The starting design is a nanobody (VHH) modelled against a bacterial DapH/DapD/GlmU-related protein. All structures and binding outcomes here are predictions, with no experimental measurements behind them.

Target sequence: SGHPIDFERRNQGLEYAYPIVVGDNVWIGAGVQVMPGVTIGSNVVIGSGSIVTKNIPSNSVAVGNPCKVIRQITDDDRRKNWDR

Starting nanobody: QVQLVESGGGLVQAGGSLRLSCAVSGRTSSIKLMGWFRQAPGKEREFVATIIVSFGLSLYADSVKGRFTISRDTAKNMVFLQMNSLKIEDTALYYCAVGRGSGGGNYGSESSYDYWGQGTQVTVSS

Modelled complex:
């Protein structure tokens, strides 16, 4: 079947045909699902439970179902947040 | 090698607040994750909160979001967990943990954390 509950098992076969590409420094929460053929850039955080149906550009924080970018990550964000 | 020492646990009434501290020493330059897990009696250890160091981004388990705040003092190599509006269900042994990460991973998985403290007990009474 093609319904979402079976997707991860079908994703293994579909990933062979339509690979999921993930850059460097990517942090993913529990229960995240990524559709076949999606590219996730570098320096990305994907929140728990997100369903990633479209590409996620580098330097992004993304969450939700469907997964959407909610903010950008910048070098200033890294430096500014050392003491938080 | 990294060493972690938690403190600040104790007995607190429901609705109260408590602040946990974790002193991090040793070779800290390669640390990518700094976080907290907890284990209630008879349950598996579960993710509470973490800081992704390269982004300065704090992430929380749904069960504590809005009530707990993770923070750090980089100059003193300290990590904190401010726990407000405590519930009986928050009773657990709280572990500080850090991970070096190999270019990413699952920030909520124990397997992403290489060094662990001994834990500090938090007991919330009615």
């Amino acid at each position: 079947s093609g319904h979402p509950i079976d997707f991860e098992r079908r994703n293994q076969g579909l990933e062979y045909a339509y690979p999921i590409v993930v850059g460097d420094n990517v942090w993913i929460g529990a229960g995240v699902q990524v559709m076949p053929g999606v590219t996730i850039g570098s320096n990305v955080v994907i929140g728990s439970g997100s369903i990633v149906t479209k590409n996620i550009p580098s330097n992004s924080v993304a969450v939700g179902n469907p997964c959407k970018v909610i903010r950008q990550i910048t070098d200033d964000d890294r430096r500014k947040n050392w003491d938080r | 090698q990294v060493q972690l020492v938690e403190s600040g646990g104790g007995l607190v009434q429901a609705g109260g607040s408590l602040r946990l501290s974790c002193a991090v020493s040793g070779r800290t330059s390669s640390i990518k994750l700094m976080g907290w897990f907890r284990q209630a009696p008879g349950k598996e250890r579960e993710f509470v909160a973490t800081i992704i160091v390269s982004f300065g981004l704090s992430l929380y388990a749904d069960s504590v979001k809005g009530r707990f705040t993770i923070s750090r003092d980089t100059a003193k190599n300290m990590v904190f967990l401010q726990m407000n509006s405590l519930k009986i269900e928050d009773t657990a042994l709280y572990y500080c943990a850090v991970g070096r990460g190999s270019g990413g991973g699952n920030y909520g998985s124990e397997s992403s954390y290489d060094y662990w403290g001994q834990g500090t007990q938090v007991t919330v009474s009615s």

Residues are numbered sequentially along each chain, not by an antibody scheme. CDR3 lies along a target strand, with backbone hydrogen bonds from its G103 to target N25, G105 to V26 and I28, and Y107 to I28. Y107 also rests against target W27, I28 and G29 and hydrogen-bonds to S48. In CDR2, I52, F55 and L59 gather around target V45, and S54 bonds to target N25. CDR1 helps cover target W27.

Should G105->S + Y107->L be made, predicted recognition of the target deteriorates sharply. The design has no reliable placement. Both swaps alter CDR3 residues that pair with the target strand, so either the added side chain at 105 or the lost aromatic ring and hydroxyl at 107 could be responsible.

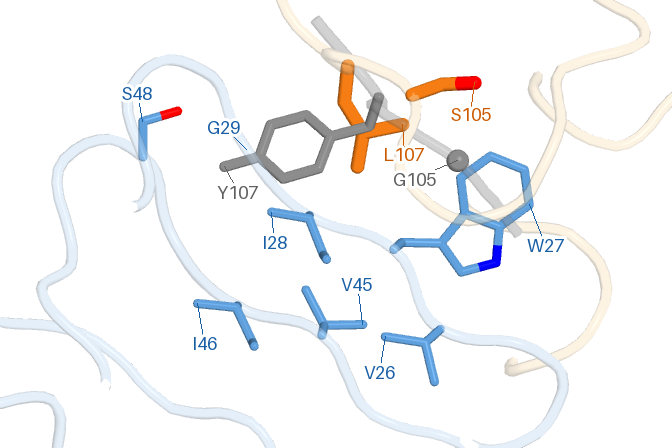
G105->S + Y107->L near target V26, W27, I28 and S48, with old side chains gray, new ones orange and target residues blue. Only one of the repeated predictions is pictured each time, with dashes for its possible hydrogen bonds; the text counts only contacts that most of the models share.

The F55->H + Y107->V design seemingly has lower computed affinity than its parent, the best design so far. Its position on the target is uncertain. Histidine is more polar than the phenylalanine that covered target V45 and I73, and valine cannot reproduce the tyrosine's bonds to target S48, so both may contribute.

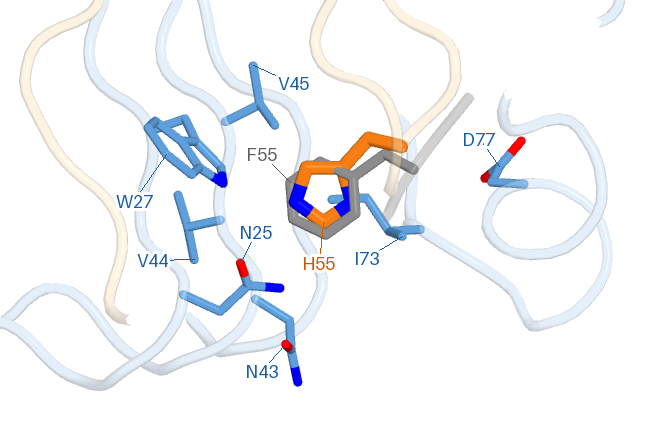
F55->H beside target N25, N43, V45 and I73.

The predicted affinity conferred by V53->M + N106->Q roughly equals that of the parent. Methionine in CDR2 lies against target W82, as valine did. In CDR3, the longer glutamine reaches target D6 and bonds to its backbone, where asparagine only grazed target residues 27 to 30. The added bond brings no evident net benefit, and neither swap is kept.

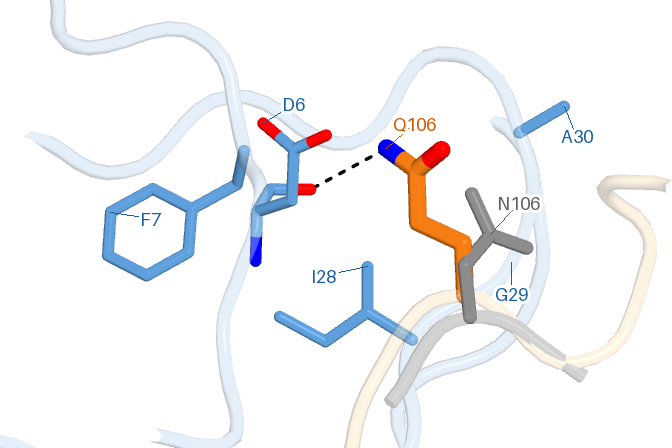
N106->Q with target D6, F7 and I28.

With L57->Y + N106->D, recognition is expected to continue essentially unaltered. The larger tyrosine in CDR2 turns glancing contacts with target V61 and R71 into closer packing, while aspartate stays as peripheral as asparagine. The starting design remains the parent.

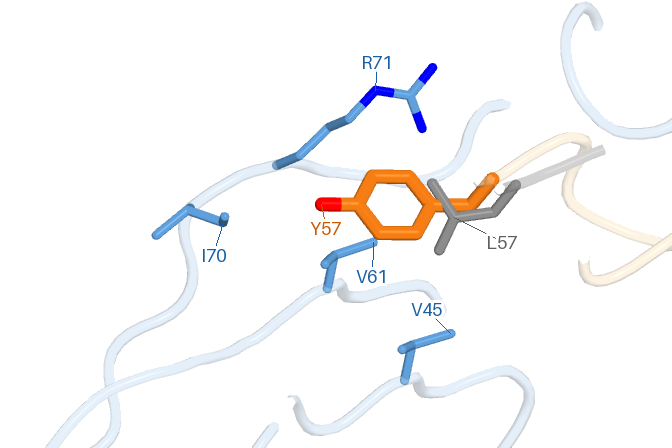
L57->Y near target V45, V61 and R71.

For F55->L + N106->H, modelled affinity appears higher than the parent's. Leucine keeps the contacts with target N43 and I73 but gives up those with N25 and V45, and framework T74 leaves target W82. Histidine settles against target I28, which asparagine only brushed. That added packing may explain the gain, although the two swaps cannot be separated. Both are carried forward.

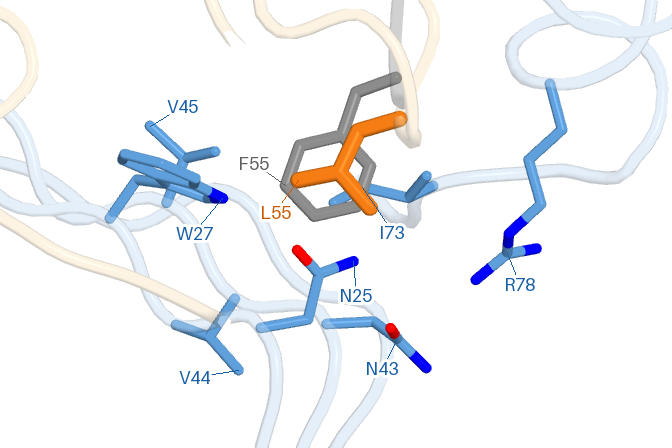
F55->L among target N25, N43, V45 and I73.

The computed affinity conferred by L57->I + G108->N exceeds that of the parent. Binder L57 had come to lie against target I73 and D77; isoleucine instead meets V45, V61 and I73, a wholly hydrophobic group suited to its branched side chain. In CDR3, glycine only skimmed target I28, whereas N108 contacts G29 and A30 and hydrogen-bonds to the A30 backbone and to S48. Binder Y107 regains a bond to S48, and framework R72 forms a backbone bond with target D83. This design becomes the parent.

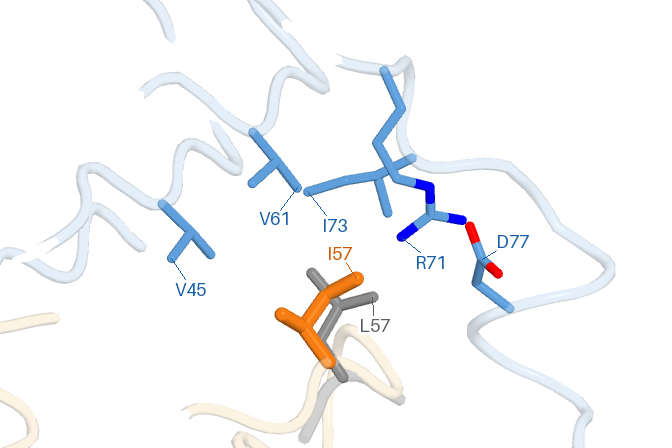
L57->I with target V45, V61, I73 and D77.

Should G104->F + N108->L be made, modelled recognition deteriorates greatly. Phenylalanine adds packing against target V22, V26 and I28, where glycine made little contact. Leucine still touches target G29 and A30 but cannot make the asparagine's hydrogen bonds, and binder Y107 also loses both bonds to S48. The extra hydrophobic contact apparently fails to compensate for this polar network.

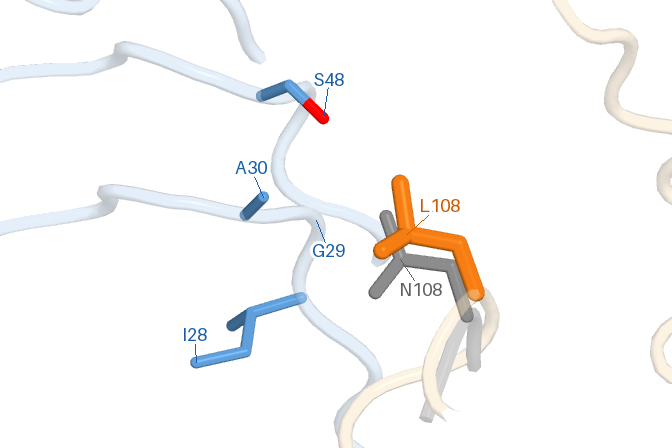
N108->L beside target G29, A30 and S48.

Seemingly, the I57->L + Y107->R design has far lower predicted affinity than the parent. No dependable binding mode emerges. Leucine at 57 was compatible with earlier complexes, so suspicion falls mainly on arginine, which puts a flexible, charged chain where the tyrosine lay against target W27, I28, G29 and G47.

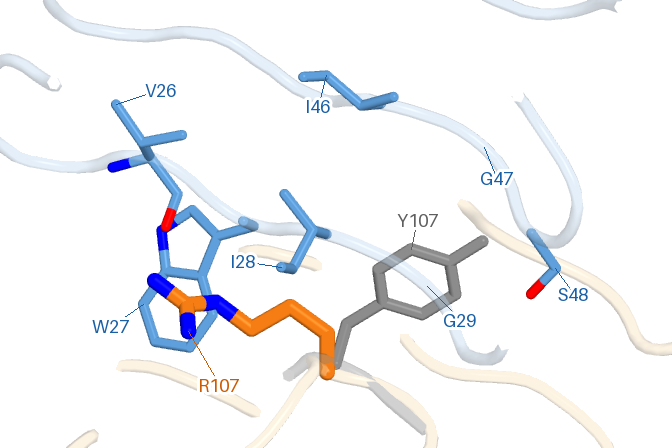
Y107->R laid onto the parent's pose, near target W27, I28, G47 and S48.

The expected affinity conferred by I52->K + L55->D trails the parent's by a wide margin. Binder I52 covered target W27 and V45, and L55 lay against N43 and I73. The new design cannot be placed with confidence, plausibly because two charged groups would have to shed water to sit on this largely nonpolar surface.

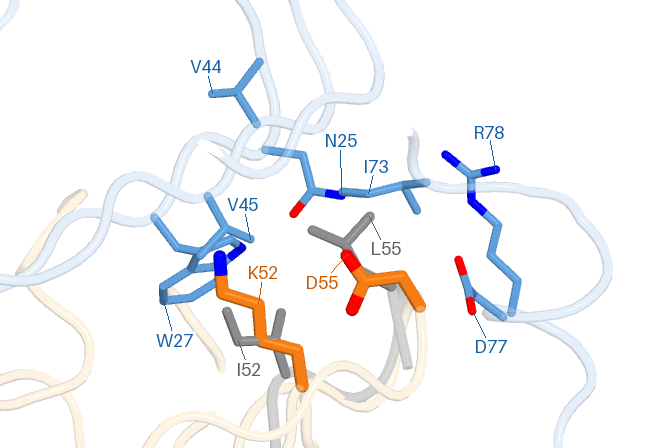
I52->K + L55->D superimposed on the parent's pose, with target W27, V45 and I73.

If S58->N + G105->V is introduced, recognition is predicted to deteriorate severely. Position 58 in CDR2 has no persistent target contact before or after. V105 retains the backbone bond to target I28 but loses the one to V26, and the nanobody sits differently. A branched side chain probably fits poorly where glycine lets the two backbones approach closely.

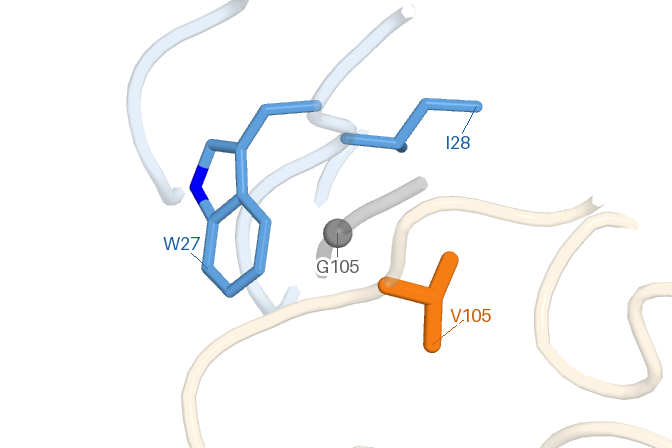
G105->V by target W27 and I28, with the parent laid onto the new pose.

The H106->W + Y107->M design appears much lower in computed affinity than the parent. It finds no well-defined position. Tryptophan adds bulk where histidine met target I28, and methionine lacks the ring and hydroxyl with which tyrosine spans target W27 and S48. Either change could unsettle CDR3.

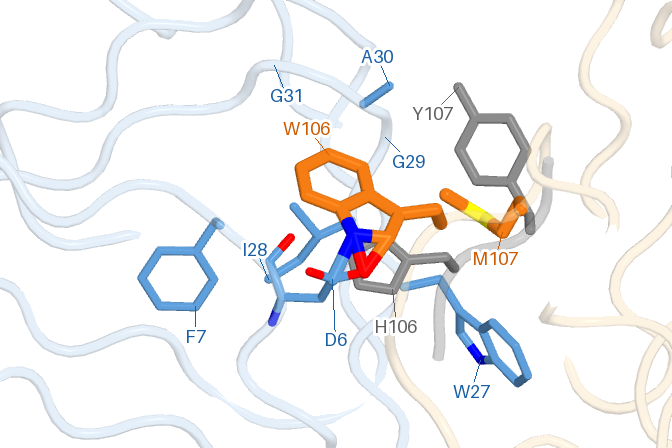
H106->W + Y107->M near target D6, W27, I28 and G29.

The modelled affinity conferred by G103->N + G104->S surpasses that of the parent. Position 103 exchanges its backbone bond with target N25 for one to W27. Serine, replacing a glycine that scarcely met the target, nestles against V26 and hydrogen-bonds to the backbone of N25 and V26. A small hydroxyl side chain seems well matched to the exposed polar groups of this strand. Both swaps enter the parent.

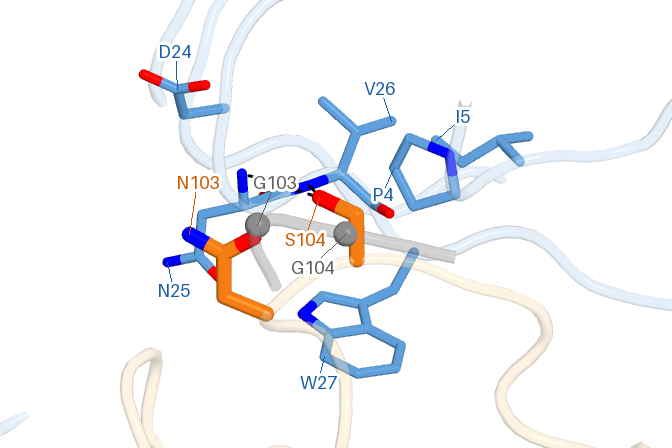
G103->N + G104->S along target N25, V26 and W27.

Should S102->N + S104->A be made, predicted recognition deteriorates. Position 102 loses only a faint contact with target W27. Alanine, lacking the hydroxyl, forfeits the bonds to target N25 and V26, and binder N103 loses its bond to W27. This supports a role for the S104 hydroxyl without isolating it.

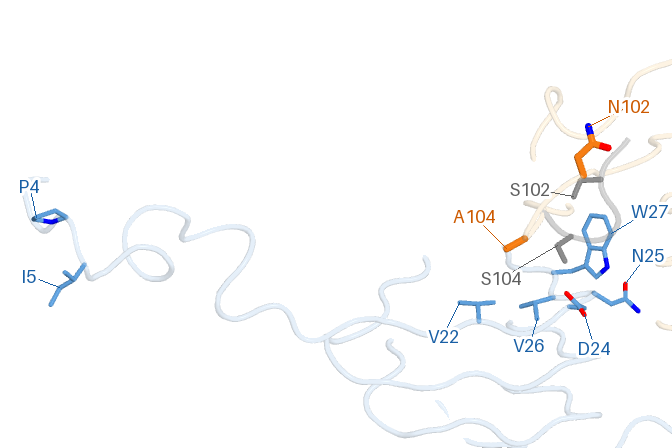
S102->N + S104->A with target N25, V26 and W27.

Seemingly, V53->Y + G101->R has higher computed affinity than the parent. Neither position, in CDR2 and CDR3 respectively, holds a consistent target contact in the parent or the new design, so the contacts do not explain the gain. Both swaps are retained.

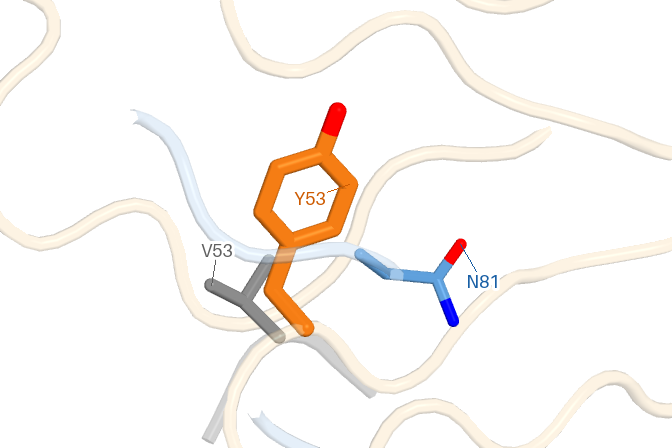
V53->Y shown with target N81.

The predicted affinity conferred by I57->E + N108->Y falls far short of the parent's. Glutamate keeps contact with target V45 and V61 and forms a salt bridge with R71, but it leaves I73 and approaches the like-charged D77. Tyrosine lies on target G29 and A30 without the asparagine's bonds to A30 and S48. Repulsion and lost hydrogen bonds may together outweigh the salt bridge.

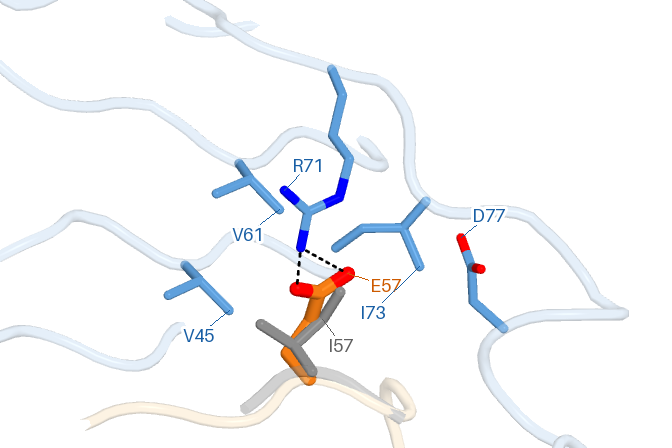
I57->E among target V45, V61, R71, I73 and D77.

With L59->P + G105->S, recognition is expected to deteriorate steeply. No reliable complex results. Proline replaces a leucine that covered target V45 and may distort the CDR2 backbone, while serine may crowd the pairing of position 105 with target V26 and I28.

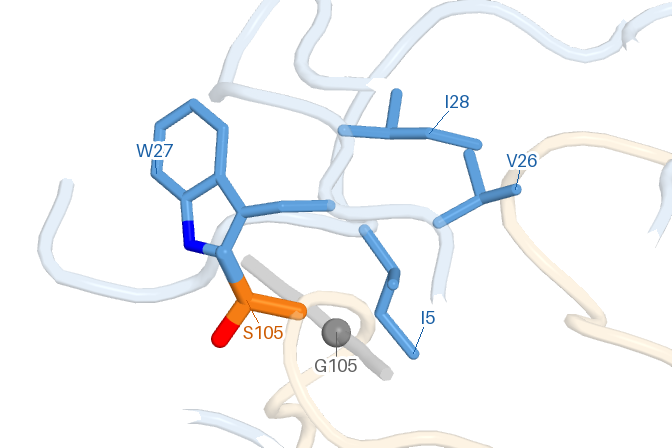
G105->S next to target I5, V26, W27 and I28.

For N103->E + Y107->M, modelled affinity seems far lower than the parent's. E103 loses the backbone bond to target W27 and only grazes the strand. Methionine preserves the packing on target W27 and I28 and the backbone bond to I28, but not the G29 contact or the S48 bonds. This suggests that hydrophobic contact supplies only part of what tyrosine offers.

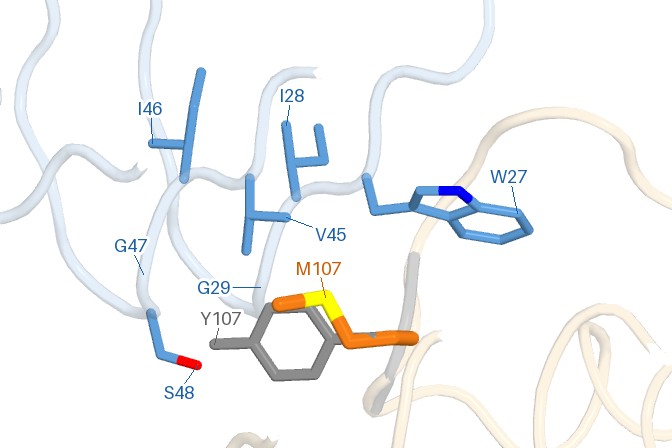
Y107->M with target W27, I28, G29 and S48.

The computed affinity conferred by N103->S + G105->D trails that of the parent. Aspartate gains hydrogen bonds to target H3 and contact with H3 and I5, and keeps the backbone bond to I28. However, its bond to V26 disappears, position 103 releases target W27, and binder S104 loses its hold on N25 and V26. The new contacts apparently do not repay the disrupted strand pairing.

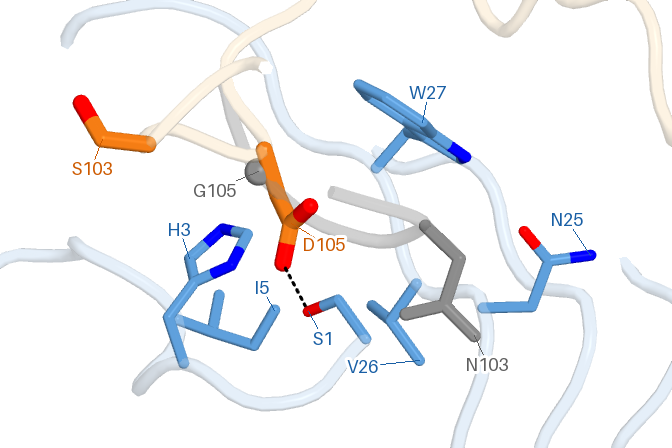
N103->S + G105->D near target H3, I5, V26 and W27.

Should Y107->A + S112->G be made, predicted recognition deteriorates heavily. Alanine hardly reaches target W27 and I28 and retains none of the tyrosine's hydrogen bonds. Binder L59, N103 and N108 also lose contacts with target V45, W27 and G29, respectively. Because S112 in CDR3 only brushed W27, removal of the tyrosine is the likelier cause, though glycine could also loosen the loop.

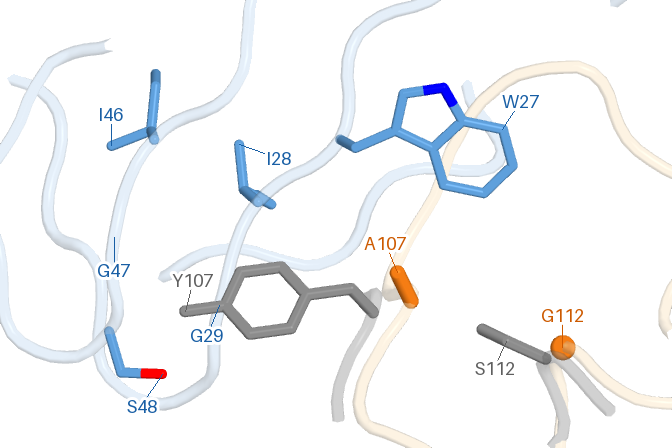
Y107->A + S112->G by target W27, I28, G29 and S48.

The best design overall carries V53->Y + F55->L + L57->I + G101->R + G103->N + G104->S + N106->H + G108->N. It is predicted to bind far better than the starting nanobody, and its interface is modelled with confidence.

Final nanobody: QVQLVESGGGLVQAGGSLRLSCAVSGRTSSIKLMGWFRQAPGKEREFVATIIYSLGISLYADSVKGRFTISRDTAKNMVFLQMNSLKIEDTALYYCAVGRRSNSGHYNSESSYDYWGQGTQVTVSS

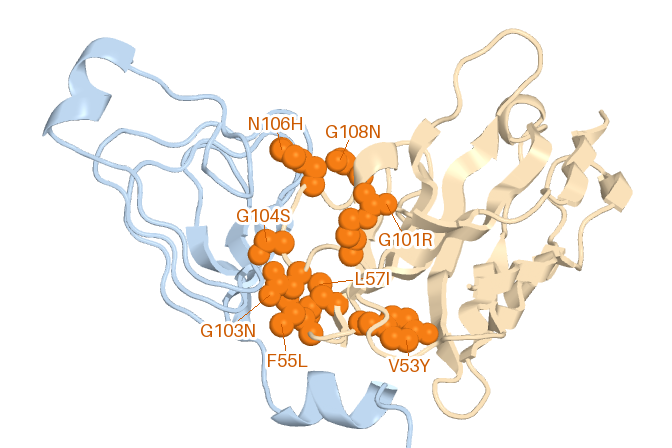
The final complex, with the target pale blue, the binder pale orange and side chains that differ from the start as orange spheres.

The predictions favor a binder whose CDR3 pairs with target residues N25 to I28 and reinforces that pairing with side-chain hydrogen bonds. The core appears to be glycine at 105, for close backbone approach, and tyrosine at 107, to cover target W27 while bonding to S48. Every design replacing either fares worse, although each also carries a second swap. Around them, the favored residues are serine at 104 for the target's N25 and V26 backbone, and asparagine at 108 for A30 and S48. Binder N103 adds a backbone bond to W27, and position 106 is more permissive, with histidine resting on I28.

In CDR2, the predictions favor aliphatic side chains at 52, 55, 57 and 59 over the target patch formed by W27, V45, V61 and I73, with binder S54 bonding to N25. They argue against charge at binder positions 52, 55 and 57, proline at 59, and larger residues at 108 that trade hydrogen bonds for packing.